A nanobody against an ArnR1-like winged helix-turn-helix protein

The target was an ArnR1-like winged helix-turn-helix domain-containing protein from Parvarchaeum, possibly a single domain of it.

Target sequence: MGFADSKKSINKLFLRDKPFLLLRTINESTQPVYATLLSKKIDCSYAYIVKLIKIMNKMDLIDFEVRDRKKIINLTQKGKKIFKILYELEH

Starting nanobody, numbered sequentially along the chain: QVQLQESGGGLVQAGGSLRLSCAASGSLDDNDLVGWYRQAPGKQREFVAISFTGLTIYAGSVKGRFTISRDNAKNTVYLQMNSLEPEDTAVYYCNVLKGSSDYWGQGTQVTVSA

The predicted pose of the binder on its target:
Amino acid sequence: MGFADSKKSINKLFLRDKPFLLLRTINESTQPVYATLLSKKIDCSYAYIVKLIKIMNKMDLIDFEVRDRKKIINLTQKGKKIFKILYELEH
Amino acid sequence: QVQLQESGGGLVQAGGSLRLSCAASGSLDDNDLVGWYRQAPGKQREFVAISFTGLTIYAGSVKGRFTISRDNAKNTVYLQMNSLEPEDTAVYYCNVLKGSSDYWGQGTQVTVSA
């Protein structure tokens, strides 16, 4: 499934568990979020998480903060707004 | 600082169509999250439609009837509203999230008569 290539594919993806769960995990975390944490919490491959993170960063839904040579993943203002909309629609 | 000006509202019979416009005083680009919200008397403001980076999301009550679009060259956001129902009566607000700055228009009244 190609996230970047189709508006229809992107909409269909956000109706699936994994991308919504990714946004939710970042939004609800009280601790720093790393890609390894997301892979564990969402029960999918690390390779898939890295792919999702790249797409969401290109869409300006997440950004990175470097701390102690590691990348912390945060929601942008756009990411928070999109998460709220998706949550209110059916979650 | 961006200022937003809505236009195109008015009175229309059920089943009719309206096209709302939102002119921005600054430049718009694909990274800007643009959208429409509405507020009926005595109700909370509700999400209608958003667009960013080619993705569009619609409220369930308007999906298939309303279409958001944008013309970045004109710094304008549109909402085409078809098959209007009395329940669509509200003040419609344009919204632009540019970076961390959230801008709102003053609203345009849409009234749909039975």
């Amino acid at each position: 499934m190609g996230f970047a290539d189709s508006k229809k594919s992107i909409n269909k993806l956000f109706l699936r568990d994994k991308p919504f769960l990714l946004l939710r995990t970042i939004n609800e975390s009280t601790q720093p979020v790393y890609a390894t944490l997301l892979s564990k919490k969402i029960d999918c491959s690390y390779a898939y998480i890295v792919k999702l993170i790249k797409i969401m960063n290109k869409m300006d839904l997440i950004d990175f903060e470097v701390r102690d040579r590691k990348k912390i993943i945060n929601l942008t203002q756009k990411g928070k707004k999109i998460f709220k909309i998706l949550y209110e629609l059916e979650h | 600082q961006v200022q937003l000006q809505e236009s195109g509202g008015g009175l229309v019979q059920a089943g009719g169509s309206l096209r709302l416009s939102c002119a921005a005083s600054g430049s718009l680009d694909d990274n800007d999250l643009v959208g429409w919200y509405r507020q009926a008397p005595g109700k909370q403001r509700e999400f209608v439609a958003i667009s960013f980076t080619g993705l569009t999301i619609y409220a369930g009550s308007v999906k298939g009837r309303f279409t958001i679009s944008r013309d970045n060259a004109k710094n304008t956001v549109y909402l085409q509203m078809n098959s209007l129902e009395p329940e669509d009566t509200a003040v419609y607000y344009c919204n632009v999230l540019k970076g961390s700055s959230d801008y709102w228009g003053q609203g345009t009244q849409v009234t749909v008569s039975a």

Every structure here was a computer model, and every effect on binding was predicted from those models rather than measured.

Step 1. We began with L33→E, in the nanobody's CDR1. The leucine lay against K78, K81 and I82, on one of the target's helices. This mutation was predicted to diminish binding sharply, and the starting design remained the baseline. The variant had no reliable docked arrangement, so its contacts could not be read. An acid beside lysines might have looked attractive, but a lysine is mostly hydrocarbon, with its charge only at the tip. The leucine probably used those nonpolar stems, together with I82.

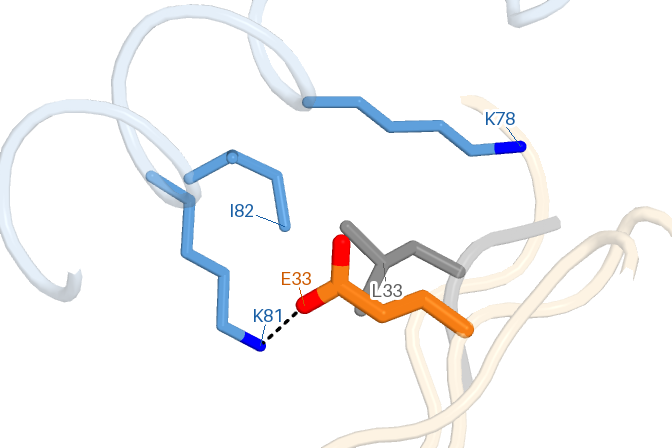
L33→E beside target K78, K81 and I82, with the old side chain in gray, the new one in orange and the target's residues in blue. These views use one predicted model apiece and draw its polar contacts as dashes; only those that persist from model to model count as bonds in the text.

Step 2. Next came L33→D + S100→H. Alongside the same leucine, this replaced a CDR3 serine that only grazed the target's Q77. The pair scored far below the baseline and was dropped. Again the model could not place the nanobody with confidence. The two mutations were not separated, but aspartate resembles the glutamate of step 1, so a charge at position 33 was the natural suspect.

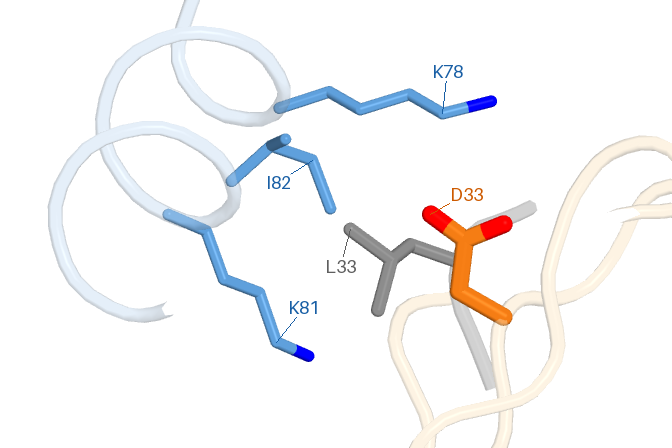
The L33→D mutation, shown with target K78, K81 and I82.

Step 3. G99→K put a long, positive side chain in CDR3, where the glycine had made only glancing contact with target Q77. It was predicted to be harmless but no help, and we kept the baseline. The lysine merely brushed Q77 and K78. Elsewhere, the nanobody's N31 gained a hydrogen bond to the backbone of target K58, while its T56 lost a backbone hydrogen bond to target N11. Position 99 seemed too peripheral for the lysine to matter.

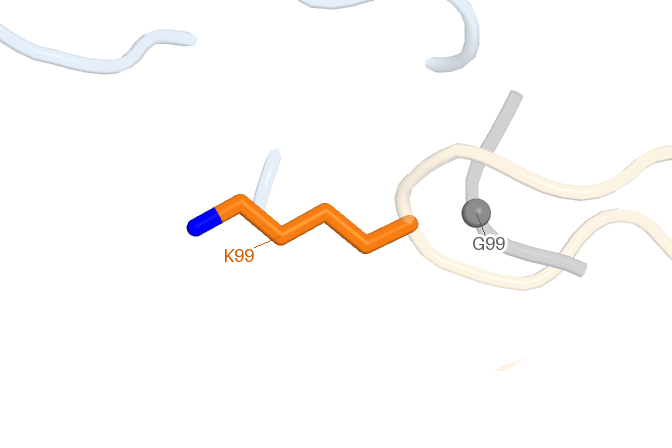
A close-up of G99→K, with no target residue near enough to be drawn.

Step 4. With L33→K, the leucine that rested on target K78, K81 and I82 was exchanged for a positive residue. The result was a large predicted loss, and the leucine stayed. No trustworthy binding mode emerged. Repulsion from the target's lysines could have contributed, but the acids had fared badly too. The simplest reading was that this site needed a nonpolar side chain and tolerated neither sign of charge.

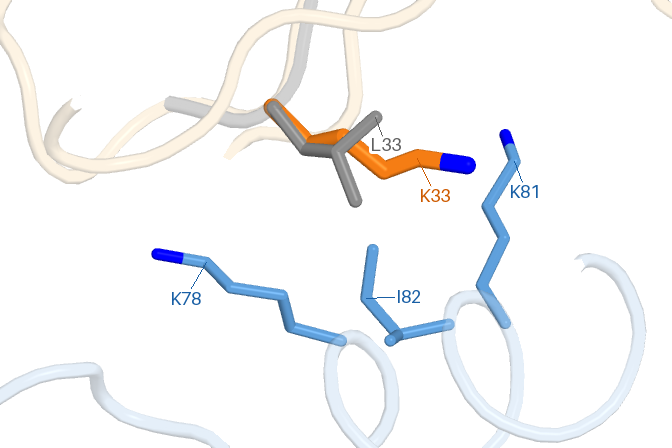
L33→K with target K78, K81 and I82, the variant overlaid on the earlier design's pose.

Step 5. We then moved to CDR2 with L55→E + T56→I. The leucine had packed against target I10 and M59, and the threonine's backbone had hydrogen-bonded to target N11. Together the mutations scored level with the baseline and were not adopted. E55 formed a hydrogen bond to the backbone of target L13, and I56 had no lasting contact. A new polar interaction may have offset what was given up, although the effect of each mutation alone remained unknown.

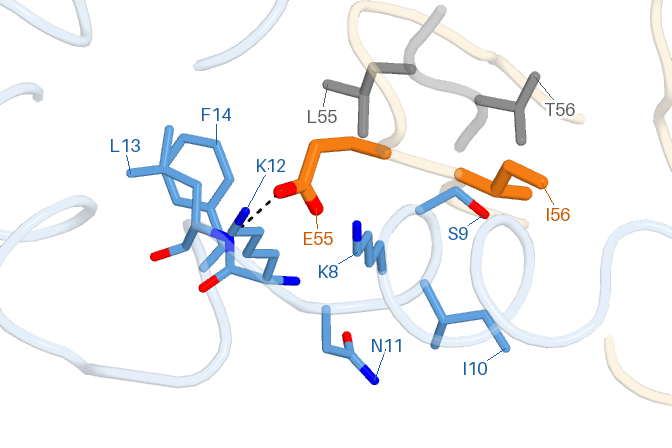
L55→E + T56→I alongside the target stretch from K8 to F14, including I10, N11 and L13.

Step 6. L97→D changed a CDR3 leucine that lay across target Q77, K78 and K81. This was expected to hurt binding, so it was set aside. The aspartate did make a salt bridge with K81 and still touched K78, but it no longer packed on Q77. The nanobody's N31 also gained a hydrogen bond to target D60 and its I57 settled on target I85, while T56 lost its bond to N11. An exposed salt bridge competes with water, and this one apparently did not repay the loss of the leucine's nonpolar surface.

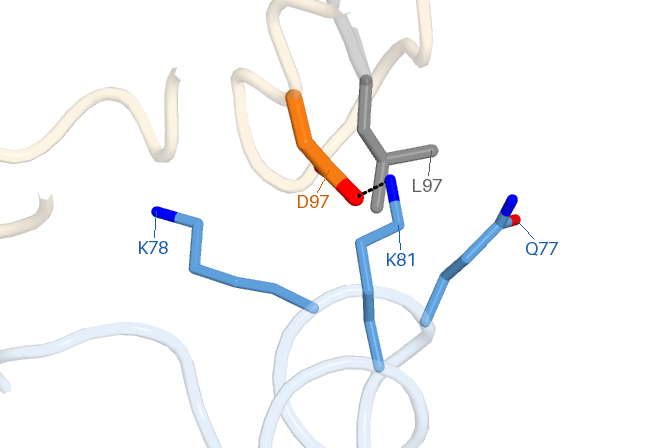
The L97→D mutation next to target Q77, K78 and K81.

Step 7. L33→I + T53→A combined a CDR1 mutation with one in CDR2. The leucine had sat on target K78, K81 and I82, while the threonine had scarcely reached target M59. The pair was predicted to boost binding and became the new baseline. I33 kept all of the leucine's partners, and A53 now packed against M59, although the nanobody's T56 lost its backbone bond to N11. Isoleucine preserved the nonpolar character of position 33, and the smaller alanine may have let the loop approach the methionine. Neither was tested alone, so the credit belonged to the pair.

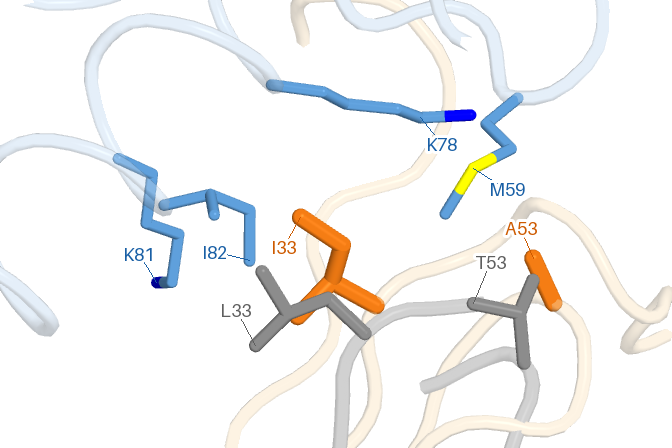
L33→I + T53→A, shown with target M59, K78, K81 and I82.

Step 8. On that new baseline we tried I57→H. This CDR2 isoleucine lightly touched target I85, L86 and L89, a nonpolar strip of helix. Histidine was predicted to be very harmful and was discarded. The model found no convincing placement for the variant, which left the cause uncertain. Plausibly a rigid, polar ring could not be accommodated beside aliphatic side chains that offered it no hydrogen-bonding partner.

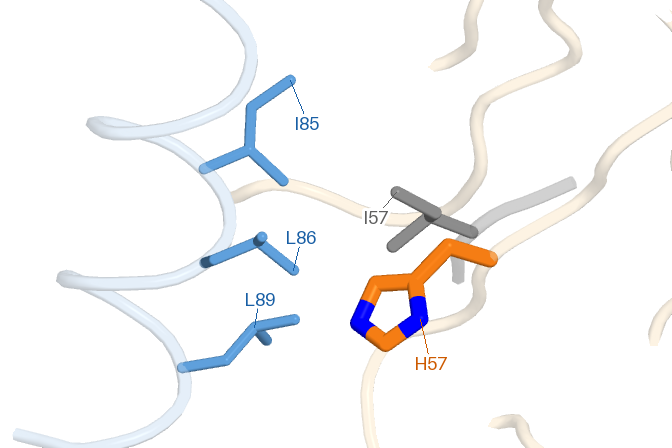
I57→H facing target I85, L86 and L89.

Step 9. N31→L took us back to CDR1. The asparagine had hydrogen-bonded to the backbone of target K58, and its own backbone had bonded to target K78. The mutation gave a predicted gain and was carried forward. Leucine gave up the bond to K58 and packed on target M59 instead, while the bond to K78 survived because it came from the main chain. Covering the methionine was probably worth more than a hydrogen bond that water could also supply.

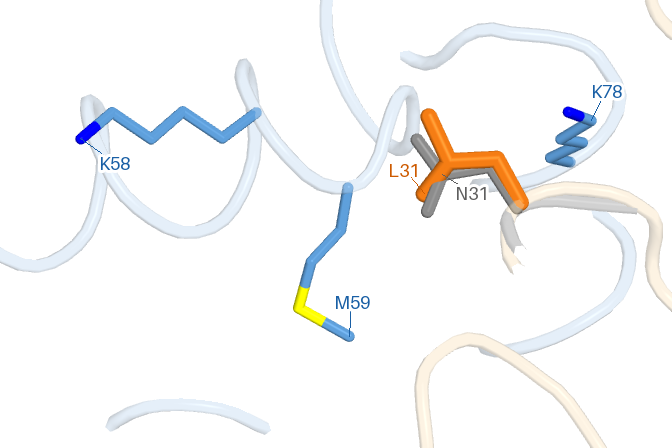
N31→L with target K58, M59 and K78, the old binder overlaid on the new pose.

Step 10. D30→E lengthened the neighboring CDR1 residue, an aspartate with no persistent contact with the target. Predicted binding was essentially unchanged, and the aspartate was retained. The glutamate found no steady partner either. With the same charge and nothing to grip, an extra methylene had little apparent way to contribute.

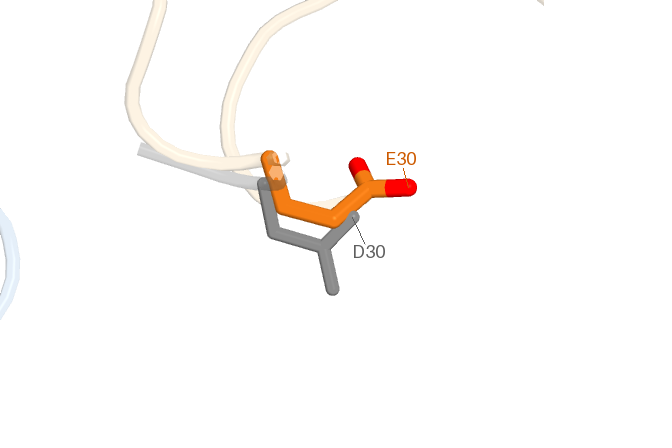
A close-up of D30→E, where no target residue lies close enough to be shown.

Step 11. I57→A shortened the CDR2 isoleucine, which in the current baseline packed on target I85. The variant scored about the same, so the baseline stood. The alanine contacted target I10 instead, and the nanobody's L55 lost its contact with target F14, suggesting that the loop had shifted. The isoleucine's own packing therefore seemed dispensable. In that light, the trouble in step 8 more likely came from what histidine introduced than from what it removed.

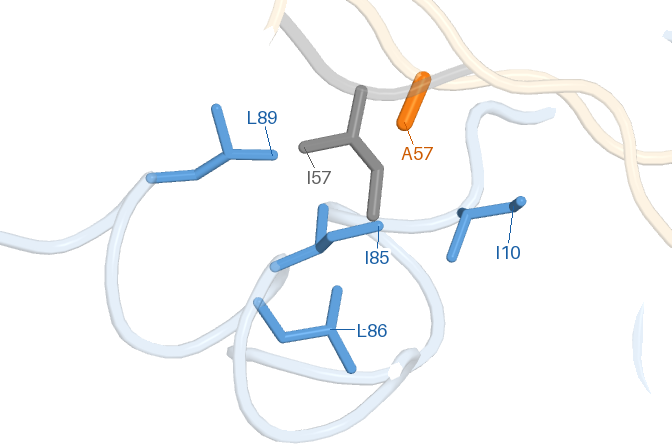
The I57→A mutation amid target I10, I85, L86 and L89.

Step 12. A59→V enlarged an alanine at the end of the nanobody's CDR2, which had only just touched target L89. It was expected neither to help nor to hurt, and we did not keep it. The valine did pack against L89, a reasonable chemical match. That contact, near the end of the target chain, perhaps buried too little additional surface to register.

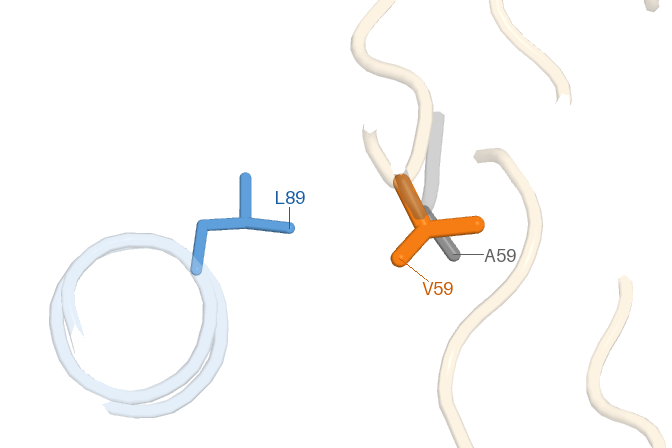
A59→V beside target L89.

Step 13. L31→H revisited the CDR1 leucine, which packed on target M59 and bonded through its backbone to target K78. Histidine was predicted to diminish binding, so leucine remained in the baseline. The backbone bond persisted, but the packing on M59 disappeared. Both polar residues seen here, asparagine and histidine, had now scored below leucine, supporting the idea that the benefit came from nonpolar contact with the methionine.

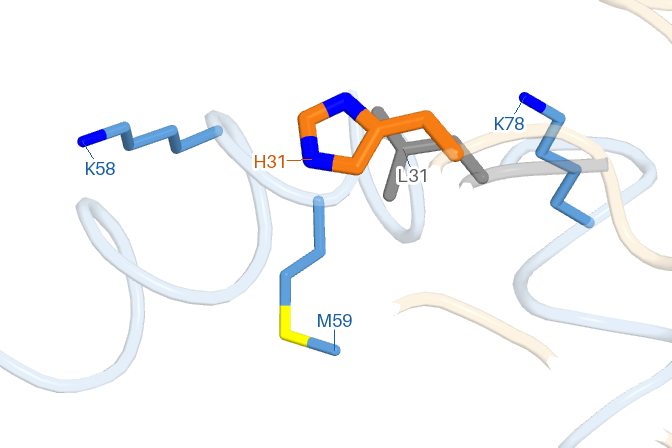
L31→H, shown with target K58, M59 and K78.

Step 14. F52→S replaced a CDR2 phenylalanine that nestled among target M59, L61 and I82. The variant scored far below the baseline and was rejected. Serine made no stable contact with the target, although the nanobody's L55 picked up a contact with I82. The serine was probably too short to reach this part of the surface, so it left the ring's space vacant and offered nothing in return.

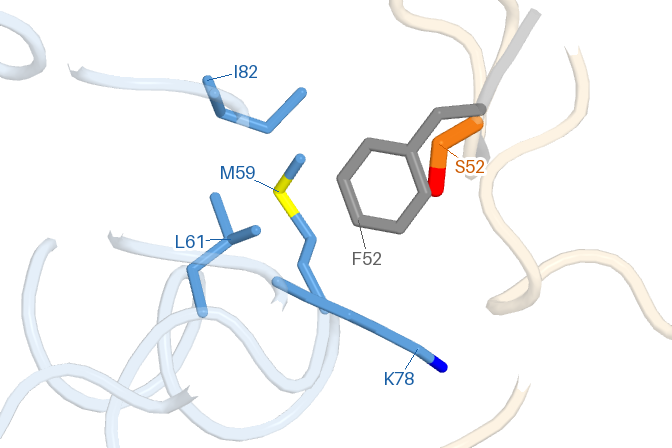
The F52→S mutation with target M59, L61, K78 and I82.

Step 15. D32→F placed an aromatic ring between the nanobody's L31 and I33, where the aspartate had only skimmed target K78. A large predicted loss followed, and the baseline was unchanged. The variant could not be docked with confidence, and the aspartate's faint contact did not explain so big an effect. It may have helped shape CDR1, or the ring may simply have lacked room.

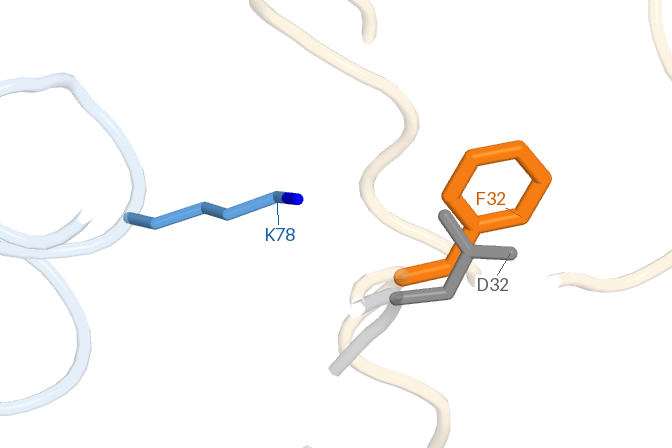
D32→F next to target K78.

Step 16. F52→Q again exchanged the phenylalanine that packed on target M59, L61 and I82, this time for an amide side chain. It was predicted to be helpful and joined the baseline. Q52 hydrogen-bonded to the backbone of M59. Around it, the nanobody's L55 gained packing on M59, its I57 gained packing on target L86, and its T56 recovered the backbone bond to target N11. Unlike serine, glutamine was apparently long enough to reach a polar partner, and its slimmer shape may have let CDR2 seat better than the ring had.

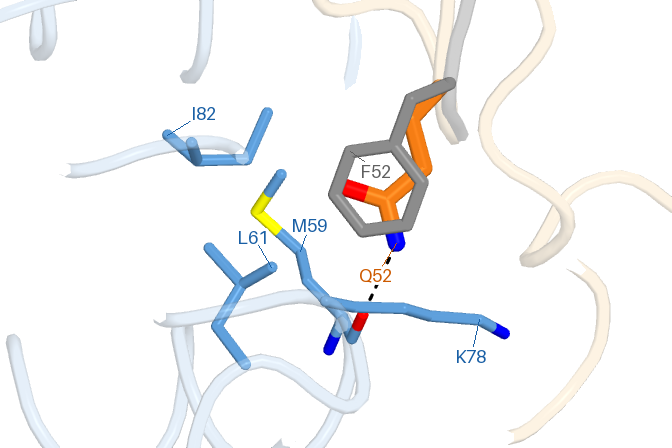
F52→Q among target M59, L61, K78 and I82.

Step 17. L55→W enlarged the CDR2 leucine, which now lay against target F14 and M59. The mutation was expected to hurt binding badly, and we kept the leucine. Tryptophan packed on target I10, M59 and I82 but not on F14, and the nanobody's I33 lost its contact with target K81. The bulky ring may have pushed the nanobody out of register. Since glutamate had been tolerated here as part of step 5, size seemed a likelier problem than polarity.

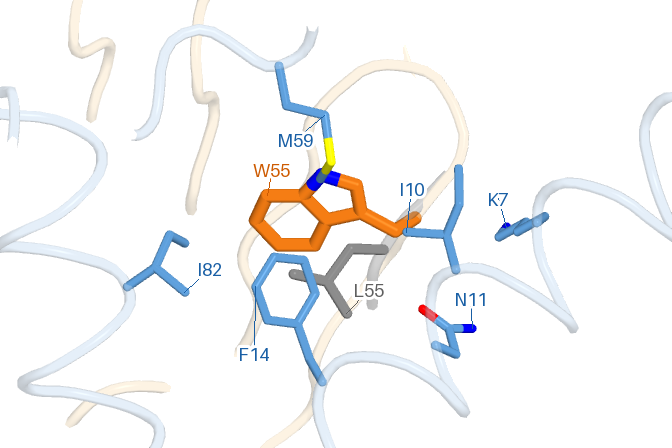
L55→W with target K7, I10, N11, F14, M59 and I82.

The best design overall was the baseline from step 16, carrying N31→L + L33→I + F52→Q + T53→A. It scored far above the starting nanobody, and its interface was modelled with confidence.

Final nanobody: QVQLQESGGGLVQAGGSLRLSCAASGSLDDLDIVGWYRQAPGKQREFVAISQAGLTIYAGSVKGRFTISRDNAKNTVYLQMNSLEPEDTAVYYCNVLKGSSDYWGQGTQVTVSA

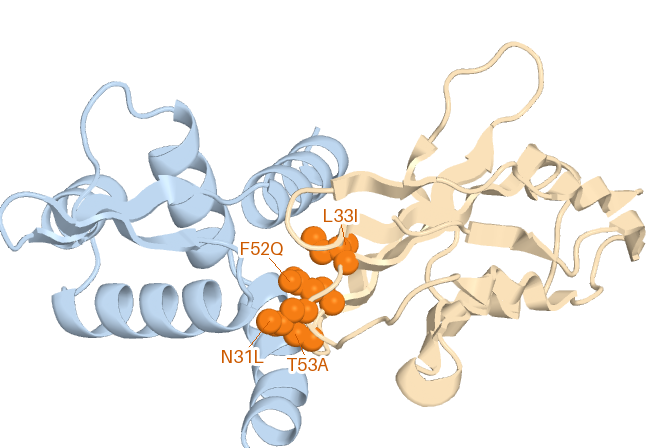
The whole final complex, with the target in pale blue, the nanobody in pale orange and the side chains that differ from the start as orange spheres.

Taken together, the predictions favored nonpolar cover for the target helix running from K78 to L89. That meant isoleucine or leucine at nanobody position 33, against target K78, K81 and I82, and leucine at position 97, against the same lysines. The nanobody's F47, I50 and I57 continued the cover over target I85, L86 and L89, and its Y37 and N95 hydrogen-bonded to target K81. Of these supporting residues, only I57 was varied, and it could shrink to alanine.

Around target M59, the predictions favored leucine at nanobody position 31, a moderately sized residue such as leucine at 55, and a glutamine at 52 that could reach the target's backbone. Alanine at 53 came with a predicted gain, though only in combination. Main-chain hydrogen bonds from nanobody positions 31 and 56 to target K78 and N11 rounded out the interface, while the mutations at 30, 59 and 99 made no predicted difference.

The things to avoid, by these predictions, were a charge at nanobody position 33, aspartate at 97, histidine at 31 or 57, a side chain as short as serine at 52, and a bulky aromatic at 32 or 55. Above all, the target's lysines did not reward the added acids: the models favored packing against their stems.